The site on this bacterial YCII-related domain-containing protein poses a mixed chemical problem. A loop, strands and helices put exposed backbone groups and charges of both signs beside small hydrophobic patches, so an antibody Fv must cover the nonpolar surface while finding partners for the polar groups it takes out of water. All structures and binding effects here come from building and scoring models, and none is measured.

Target: MAKTLFAVLNTRGPNWDDSKPMEEQVDWRAHADFMNGLAAEGFVLLGGPFKGTRDVLLVVRAEDRQEVEARLSPDCWVVKGLLRNLRIEPWELRLGSLDP

Starting Fv: VH: QVQLQQSGAELVRAGSSVKMSCKASGYIFLLFPMNWVKQRPGQGLEWIGYIIPYYGDTSYNEKFKGKTTLTVDRSSSTAYMQLRSLTSEDAAVYFCARDPPYSTYFRGQDGNSWGQGTTLTVSS VL: DIQMTQTTSSLSASLGDRVTISCRASQDIDDYLNWYQQKPDGTVKLLIYYADDLYSGVPSRFSGSGSGTDYSLTISNLEHEDIATYFCQQVRKGKYTFGGGTKLEIK

A model of the two together, with the target as the first chain:
């Protein structure tokens, strides 16, 4: 199966501490290293929060939804309840480019 | 299907310890917190704590922190709860319960998220 | 710790009725509220999580609502099998708390 693009929408989970910024949440370094590793592998292509919201968008490259679930669900922030996934959608790039 | 199968009823002497088990099947054991809940006769549900199987991290109700130890065996997908220094106040039914699937990552991992309960009787 | 209050400990209703069970948190829990059913034989089942998400296999006559500190479970078209005790539970910040329970009886 050929790789395609998926948009992944995540939000704050039940264990997010609203009194602390992102970098002070439990296991921030481990989460960041996990995501940076996925980016270095070419799995996570884009990622970032919607400014002023609790939501985060990722754009990932995978064969199917099952691969997206398998690669992202072991994130310590997901497992420890700081982050939860709301949606995974196949995403068609019609304008712009992700490759140089 | 998600299924949690708990060990059988226990009759244990006051002052001793007991260890009960909860075997999980039908879902990715490592990725869901496993909770333990106490219910004394005629009373409501009381949360004891949870363990996250992948990391071994625990969270306890402060009431149970010196009383209870939660562990897992990852290879057999089994969670354990040990109660120590038993008194008559520990006589209860104890449930294991998997956390709800808050993330859509966990589609297809639904089913009965509570065990059947283990009855503990404490003798003098 | 966050306390959960179910002010109605016992509720009586007729078959076919619409019944609402209330639950109040001592502080905002951001919709991280679950509902459980305990049958008379002692078995416990998850009904609703994250305030209004219906768990798989639960009849659609069950629904959840609320936000902030005030939450409700609604059972429409009450059936005999709905005789049970209903517990809310908050799950914020890794410390979970059950409400005291509401026992539902059929007249």
């Amino acid at each position: 199966m050929a790789k395609t693009l998926f948009a992944v929408l995540n939000t704050r989970g039940p264990n997010w501490d609203d009194s602390k910024p992102m970098e002070e949440q439990v296991d921030w370094r481990a989460h960041a290293d996990f995501m940076n590793g996925l980016a270095a592998e070419g799995f996570v292509l884009l990622g970032g929060p919607f400014k002023g919201t609790r939501d985060v968008l990722l754009v990932v490259r995978a064969e199917d939804r099952q691969e997206v679930e398998a690669r992202l669900s072991p994130d310590c922030w997901v497992v420890k309840g700081l982050l939860r996934n709301l949606r995974i959608e196949p995403w068609e790039l019609r304008l712009g480019s992700l490759d140089p | 299907q998600v299924q949690l199968q708990q060990s059988g009823a226990e009759l244990v002497r006051a002052g001793s310890s007991v260890k009960m088990s909860c075997k999980a099947s039908g879902y990715i054991f490592l990725l869901f917190p496993m909770n333990w809940v106490k219910q004394r006769p005629g009373q409501g549900l009381e949360w004891i704590g949870y363990i996250i199987p992948y990391y071994g991290d625990t969270s306890y109700n402060e009431k149970f922190k010196g009383k209870t130890t939660l562990t897992v065996d990852r290879s057999s997908s089994t969670a354990y709860m040990q109660l120590r220094s038993l008194t008559s106040e520990d006589a209860a039914v104890y449930f294991c319960a998997r956390d709800p699937p808050y993330s859509t990552y966990f589609r297809g991992q639904d089913g009965n998220s509570w065990g059947q309960g283990t009855t503990l009787t404490v003798s003098s | 710790d966050i306390q959960m209050t179910q002010t109605t400990s016992s509720l009586s209703a007729s078959l076919g009725d619409r019944v609402t069970i209330s639950c109040r948190a001592s502080q905002d829990i951001d919709d991280y509220l679950n509902w459980y059913q305990q049958k008379p034989d002692g078995t416990v089942k998850l009904l609703i999580y994250y305030a209004d998400d219906l768990y798989s296999g639960v009849p659609s006559r069950f629904s959840g609502s609320g936000s902030g500190t005030d939450y409700s479970l609604t059972i429409s078209n009450l059936e005999h099998e709905d005789i049970a005790t209903y517990f809310c539970q908050q799950v914020r910040k890794g410390k979970y708390t059950f409400g005291g329970g509401t026992k539902l009886e059929i007249k």

Numbering is sequential along each chain. Antibody residues carry HC (heavy chain) or LC (light chain), and unprefixed residues are the target's.

At the start, CDR-H3 pairs with the strand at N85 through HC T104 and lays HC Y105 between strand and helix. CDR-H2 meets V79 and K80, while the light chain holds the loop from R12 to D18. Each design is made from, and compared with, the best so far, the incumbent.

## Design 1: LC 94

With LC G94→F, computed binding goes up. The backbone hydrogen bond to N15 survives, and the new ring rests against N15, V26 and L82, so added burial is the likely benefit. This becomes the incumbent.

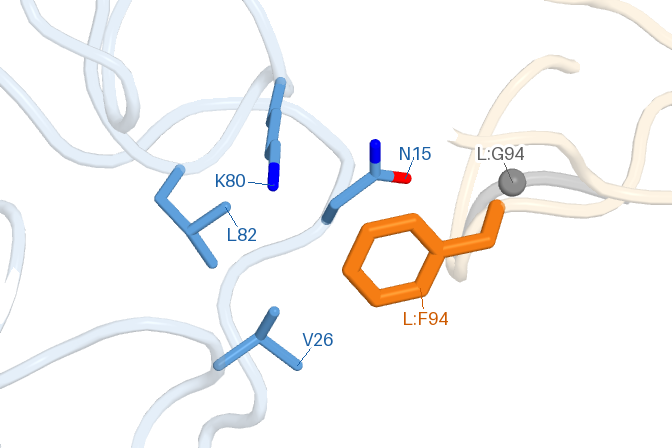
LC G94→F, with the old residue gray, the new one orange, and target residues N15, V26, K80 and L82 blue. Only one of the repeated predictions is pictured each time, with dashes for its possible hydrogen bonds; the discussion ignores those that don't recur across predictions.

## Design 2: HC 103, HC 105, LC 32

HC S103→Y, HC Y105→R and LC Y32→F together are predicted to be strongly deleterious. The original residues contact N85, the patch around L72 and V78, and the R12 backbone, respectively. The mutant cannot be placed reliably on the target, so its contacts offer no explanation.

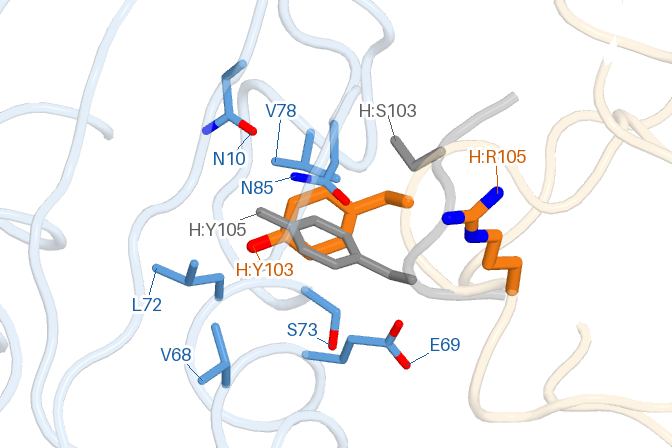
HC S103→Y and HC Y105→R with E69, L72, S73, V78 and N85.

## Design 3: HC 30, 31 and 106

HC L30→I, HC L31→Y and HC F106→G leave computed binding about level. HC 30 only grazes V79 either way. HC 106 gives up its packing against S73, while the new tyrosine hydrogen-bonds to that serine, so loss and gain may cancel. The incumbent stays.

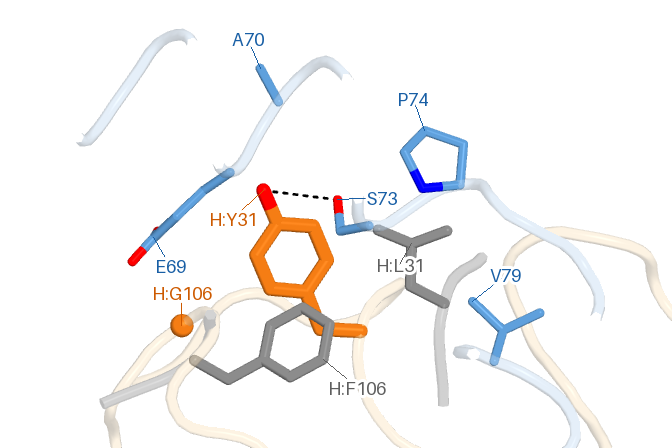
HC L31→Y and HC F106→G with E69, S73, P74 and V79.

## Design 4: HC 103, LC 50, LC 94

The combination of HC S103→N, LC Y50→A and the reversion LC F94→G is superior by the score and becomes the incumbent. The asparagine keeps the hydrogen bond to the N85 backbone and also leans on R84. That arginine loses its contacts with LC Y50 but gains a salt bridge to LC D53 and a backbone hydrogen bond with HC Y102. This rearrangement may outweigh the lost phenylalanine, though no single mutation can be credited.

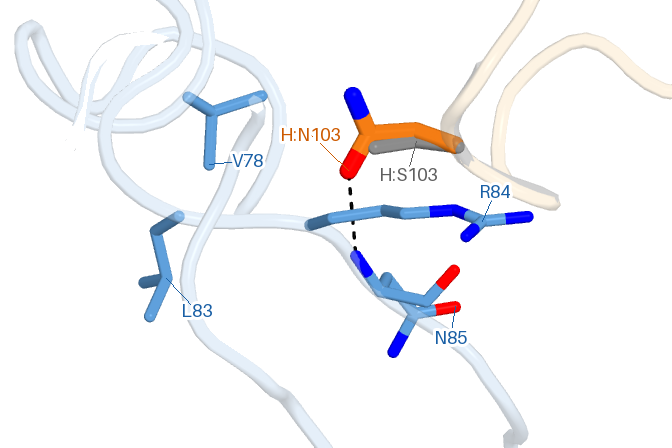
HC S103→N with V78, L83, R84 and N85.

## Design 5: LC 30, 32 and 92

After LC D30→Q, LC Y32→H and LC R92→W, computed binding goes down sharply. Salt bridges to R54 and D18 vanish, along with hydrogen bonds to the backbone of R12, P14 and W16. Both new rings merely rest on P14, probably a poor exchange for that polar network.

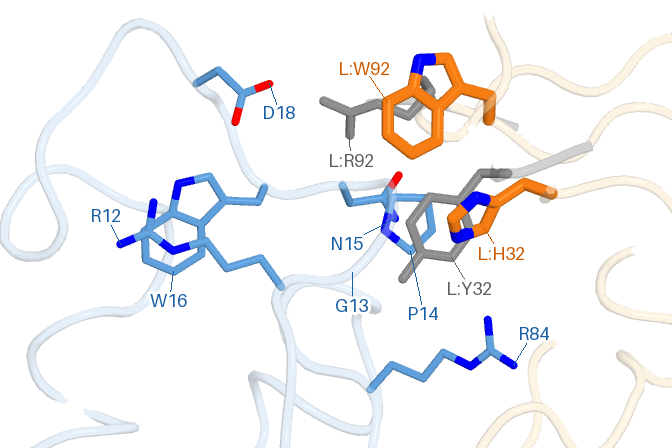
LC Y32→H and LC R92→W with R12, P14, W16, D18 and R84.

## Design 6: LC 30

LC D30→Y is predicted to be beneficial and is carried forward. A salt bridge to R54 gives way to packing against both R54 and D18. An exposed ion pair often earns little in water, and a neutral ring may better suit a spot flanked by opposite charges.

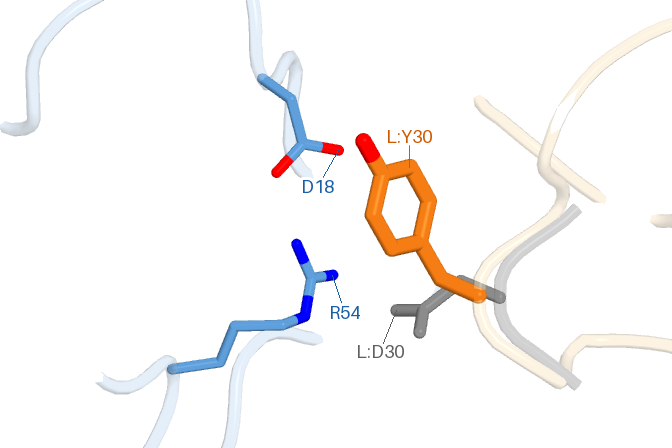
LC D30→Y with D18 and R54.

## Design 7: HC 33, LC 93, LC 96

HC P33→A, LC K93→G and LC Y96→R send computed binding up, and all three are kept. LC 93 loses its salt bridge to D17 but retains its backbone hydrogen bond with P14. LC 96, previously without a stable contact, now hydrogen-bonds to N15, as does HC Y50. HC 33 has no lasting target contact in either form. Better engagement of N15 is a plausible cause, but the mutations are not tested separately.

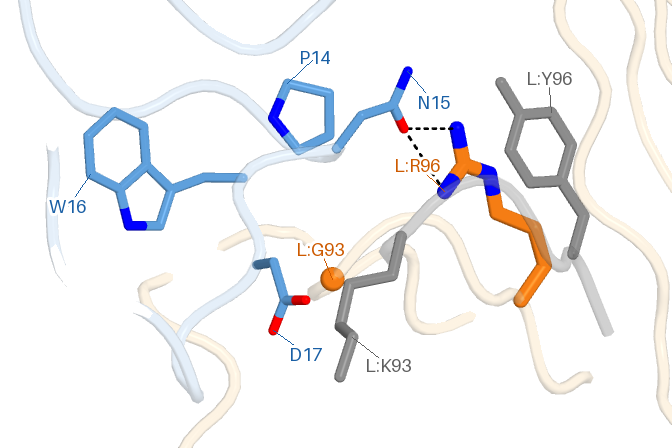
LC K93→G and LC Y96→R with P14, N15, W16 and D17.

## Design 8: HC 102, HC 104, LC 32

The design with HC Y102→W, HC T104→Y and LC Y32→V is far inferior by the score. HC 102 loses its backbone hydrogen bond to R84, and HC 104 its side-chain bond to N85. The valine still touches P14 but lets go of R12, G13 and R84. Any of these losses could contribute.

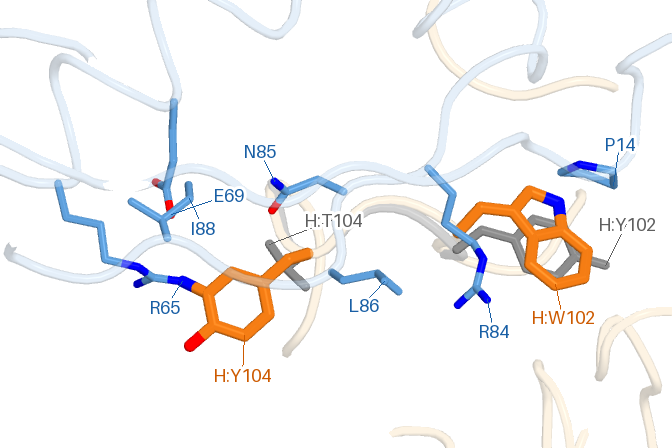
HC T104→Y and HC Y102→W with P14, R65, R84, N85 and L86.

## Design 9: LC 30

With LC Y30→G, computed binding goes down. Glycine hardly reaches R54, where the ring was packed, and LC R92 now lies near that like charge. Since tyrosine outscores both aspartate and glycine, the ring itself appears useful, beyond simply removing an acid.

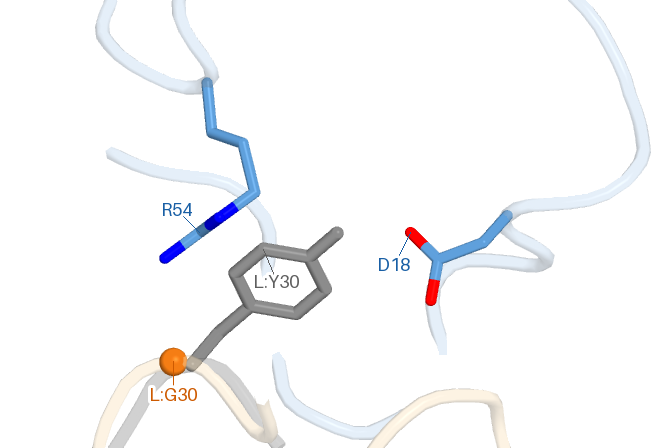
LC Y30→G with D18 and R54.

## Design 10: HC 103, LC 32, LC 91

HC N103→S, LC Y32→F and LC V91→D are predicted to be highly deleterious as a set. Phenylalanine preserves the ring's packing but cannot hydrogen-bond to the R12 backbone, and serine drops the bond to the L83 backbone. The aspartate brings a charge near P14 and N15 with no target partner. How the penalty divides is unknown.

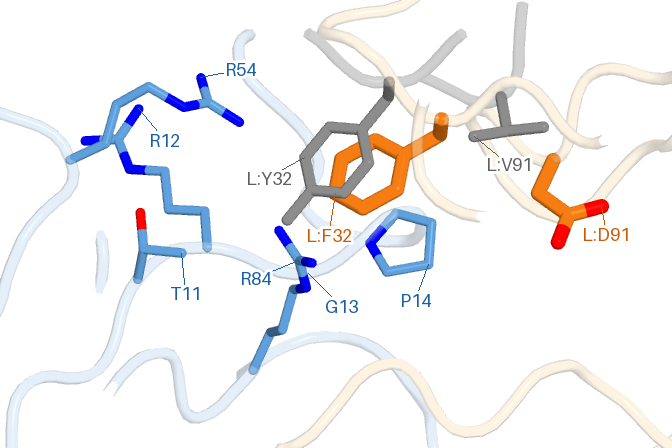
LC Y32→F and LC V91→D with R12, G13, P14 and R84.

## Design 11: LC 32

LC Y32→Q alone drives computed binding far down. Glutamine hydrogen-bonds to the backbone of both R12 and G13, but the ring's packing against G13, P14 and R84 is gone. Hydrogen bonding by itself seems insufficient here.

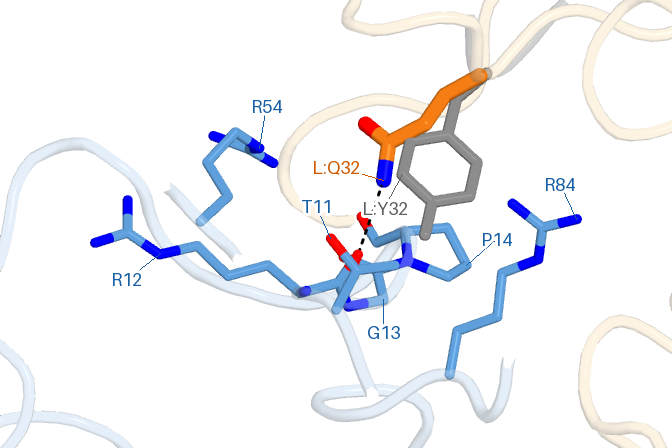
LC Y32→Q with R12, G13, P14 and R84.

## Design 12: HC 103, HC 105, LC 91

Combining HC N103→L, HC Y105→R and LC V91→E gives a design much inferior by the score. Leucine touches V78 but forfeits the hydrogen bonds to the L83 and N85 backbone. Arginine trades the tyrosine's broad packing for a hydrogen bond to S73, while LC 91 still only brushes P14. The likeliest reading is that CDR-H3 loses its fit.

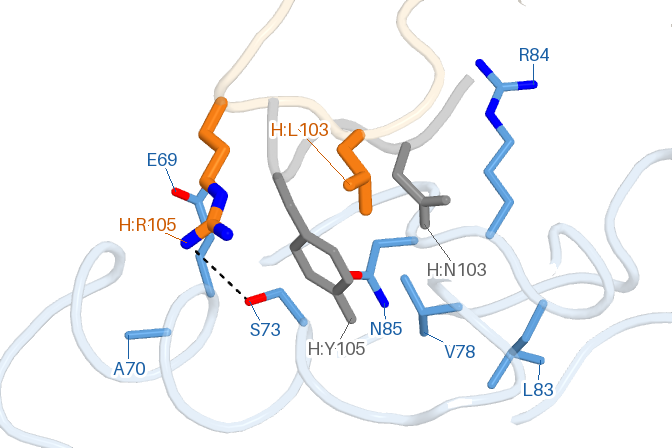
HC Y105→R and HC N103→L with E69, S73, V78, L83 and N85.

## Design 13: HC 50, LC 92, LC 94

With HC Y50→I, LC R92→G and LC G94→V, computed binding goes down steeply. In that order, the positions lose a hydrogen bond to N15, a salt bridge to D18 and a backbone hydrogen bond with P14. All three losses fall on one target loop and may compound.

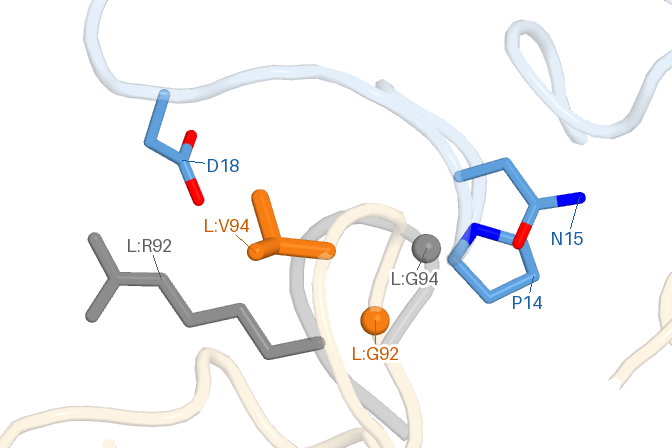
LC R92→G and LC G94→V with P14, N15 and D18.

## Design 14: HC 106

HC F106→Y is predicted to be neutral and is not kept. The phenylalanine only skims V78 in the incumbent, whereas tyrosine settles against S73. As design 3 also suggests, this contact seems to matter little.

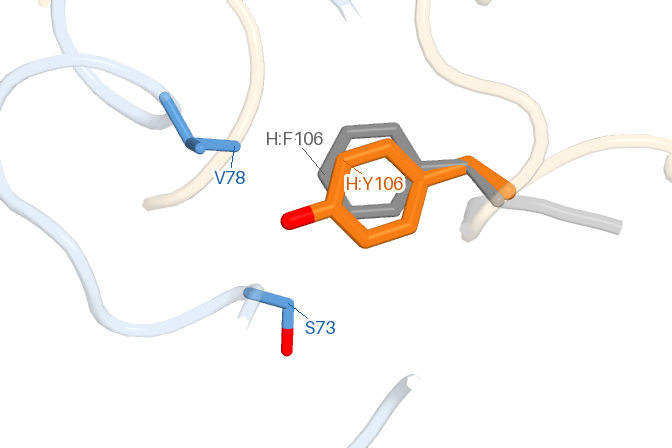
HC F106→Y with S73 and V78.

## Design 15: HC 31

HC L31→R leaves computed binding essentially unchanged, so the incumbent stands. Leucine makes a glancing contact with V79, and arginine finds no stable partner. The position probably lies on the rim, where a charge can stay solvated.

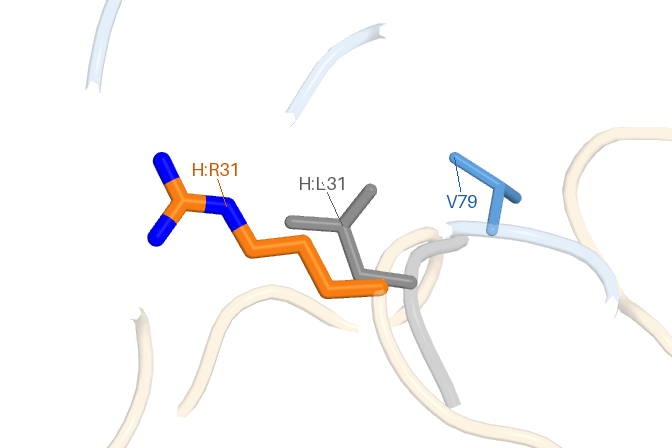
HC L31→R with V79.

## Design 16: LC 32

LC Y32→W is far inferior by the score. Tryptophan still covers G13, P14 and R84, but the hydrogen bond to the R12 backbone is lost, as is some CDR-H2 packing at V79 and K80. Taken with the glutamine result, this suggests that the site needs both a ring and a well-placed hydroxyl, although the extra bulk may also hurt.

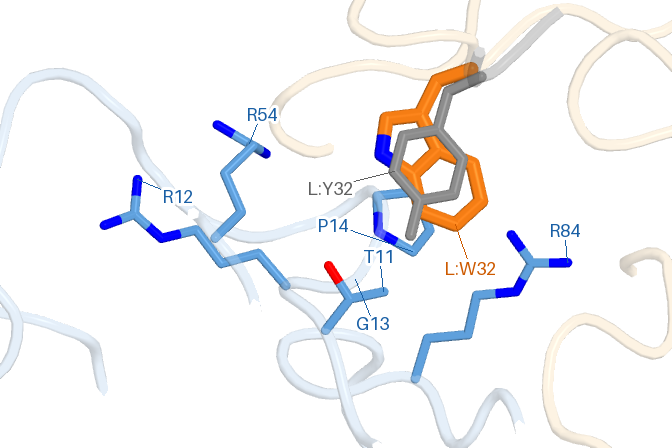
LC Y32→W with R12, G13, P14 and R84.

## Design 17: HC 55, 103 and 105

Together, HC Y55→E, HC N103→D and HC Y105→G are predicted to be severely deleterious. Glutamate gains a salt bridge to K80 but abandons C76 and V79 and approaches the like-charged D27. Aspartate keeps the bond to the N85 backbone and loses the one to L83. Glycine vacates the surface that HC Y105 covered. The new ion pair apparently cannot repay these losses.

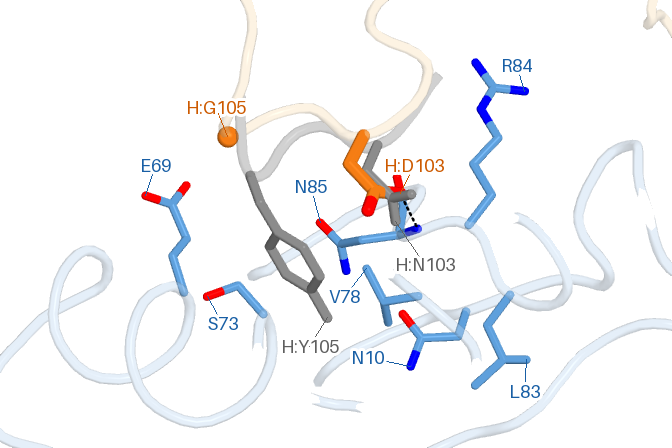
HC Y105→G and HC N103→D with E69, S73, V78, L83 and N85.

## Design 18: LC 53

LC D53→E is about level with the incumbent by the score and is not adopted. The salt bridge to R84 fades to a marginal contact, while HC N103 gains packing against N85. Either the two offset each other or the bridge is worth little.

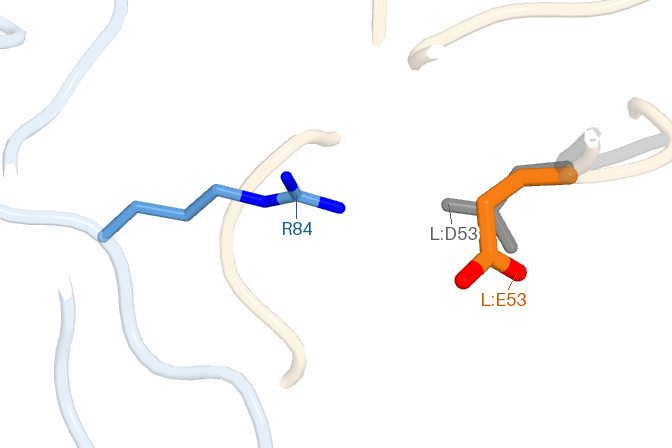
LC D53→E with R84.

## The resulting Fv

Design 7 is the overall best, far superior to the start by the score, and its interface is predicted with confidence. It carries HC P33→A, HC S103→N, LC D30→Y, LC Y50→A, LC K93→G and LC Y96→R.

Final Fv: VH: QVQLQQSGAELVRAGSSVKMSCKASGYIFLLFAMNWVKQRPGQGLEWIGYIIPYYGDTSYNEKFKGKTTLTVDRSSSTAYMQLRSLTSEDAAVYFCARDPPYNTYFRGQDGNSWGQGTTLTVSS VL: DIQMTQTTSSLSASLGDRVTISCRASQDIYDYLNWYQQKPDGTVKLLIYAADDLYSGVPSRFSGSGSGTDYSLTISNLEHEDIATYFCQQVRGGKRTFGGGTKLEIK

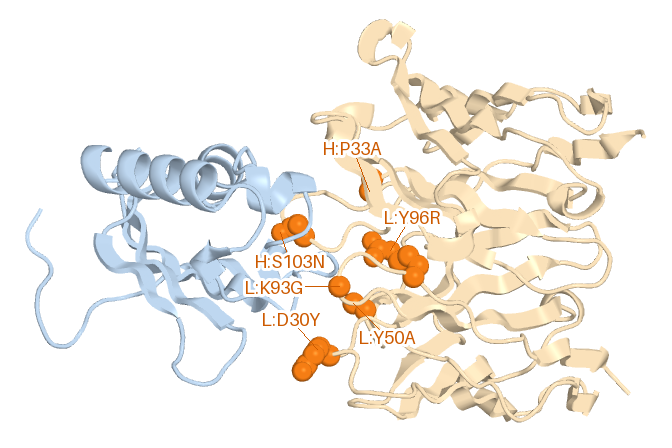
The final complex, with the target pale blue, the Fv pale orange and side chains that differ from the start as orange spheres.

## What the target wants

The predictions most clearly favor tyrosine at LC 32, with its ring against G13, P14 and R84 and its hydroxyl on the R12 backbone. Replacements that do only one of these jobs score far lower. At LC 30 they prefer a tyrosine ring against R54 to an acid or no side chain.

In CDR-H3, the favored arrangement has HC Y102 over P14 and R84, compact neutral hydrogen-bonding residues at HC N103 and HC T104 along the strand, and HC Y105 across L72, V78 and I88. The target loop is best served by LC R92 at D18, by LC R96 and HC Y50 at N15, and by the backbone of LC 93 and LC 94 at P14. HC I52, HC Y55 and HC D57 surround K80 with packing and a countercharge. These preferences rest on contacts and grouped mutations, so each is less certain.

HC 31, HC 106 and LC 53 tolerate the substitutions tried, and phenylalanine at LC 94 helps in the starting background. The predictions argue against stripping the central tyrosines, putting bulky residues in place of the small strand-binding ones, or giving up hydrogen bonds to the target backbone for packing alone.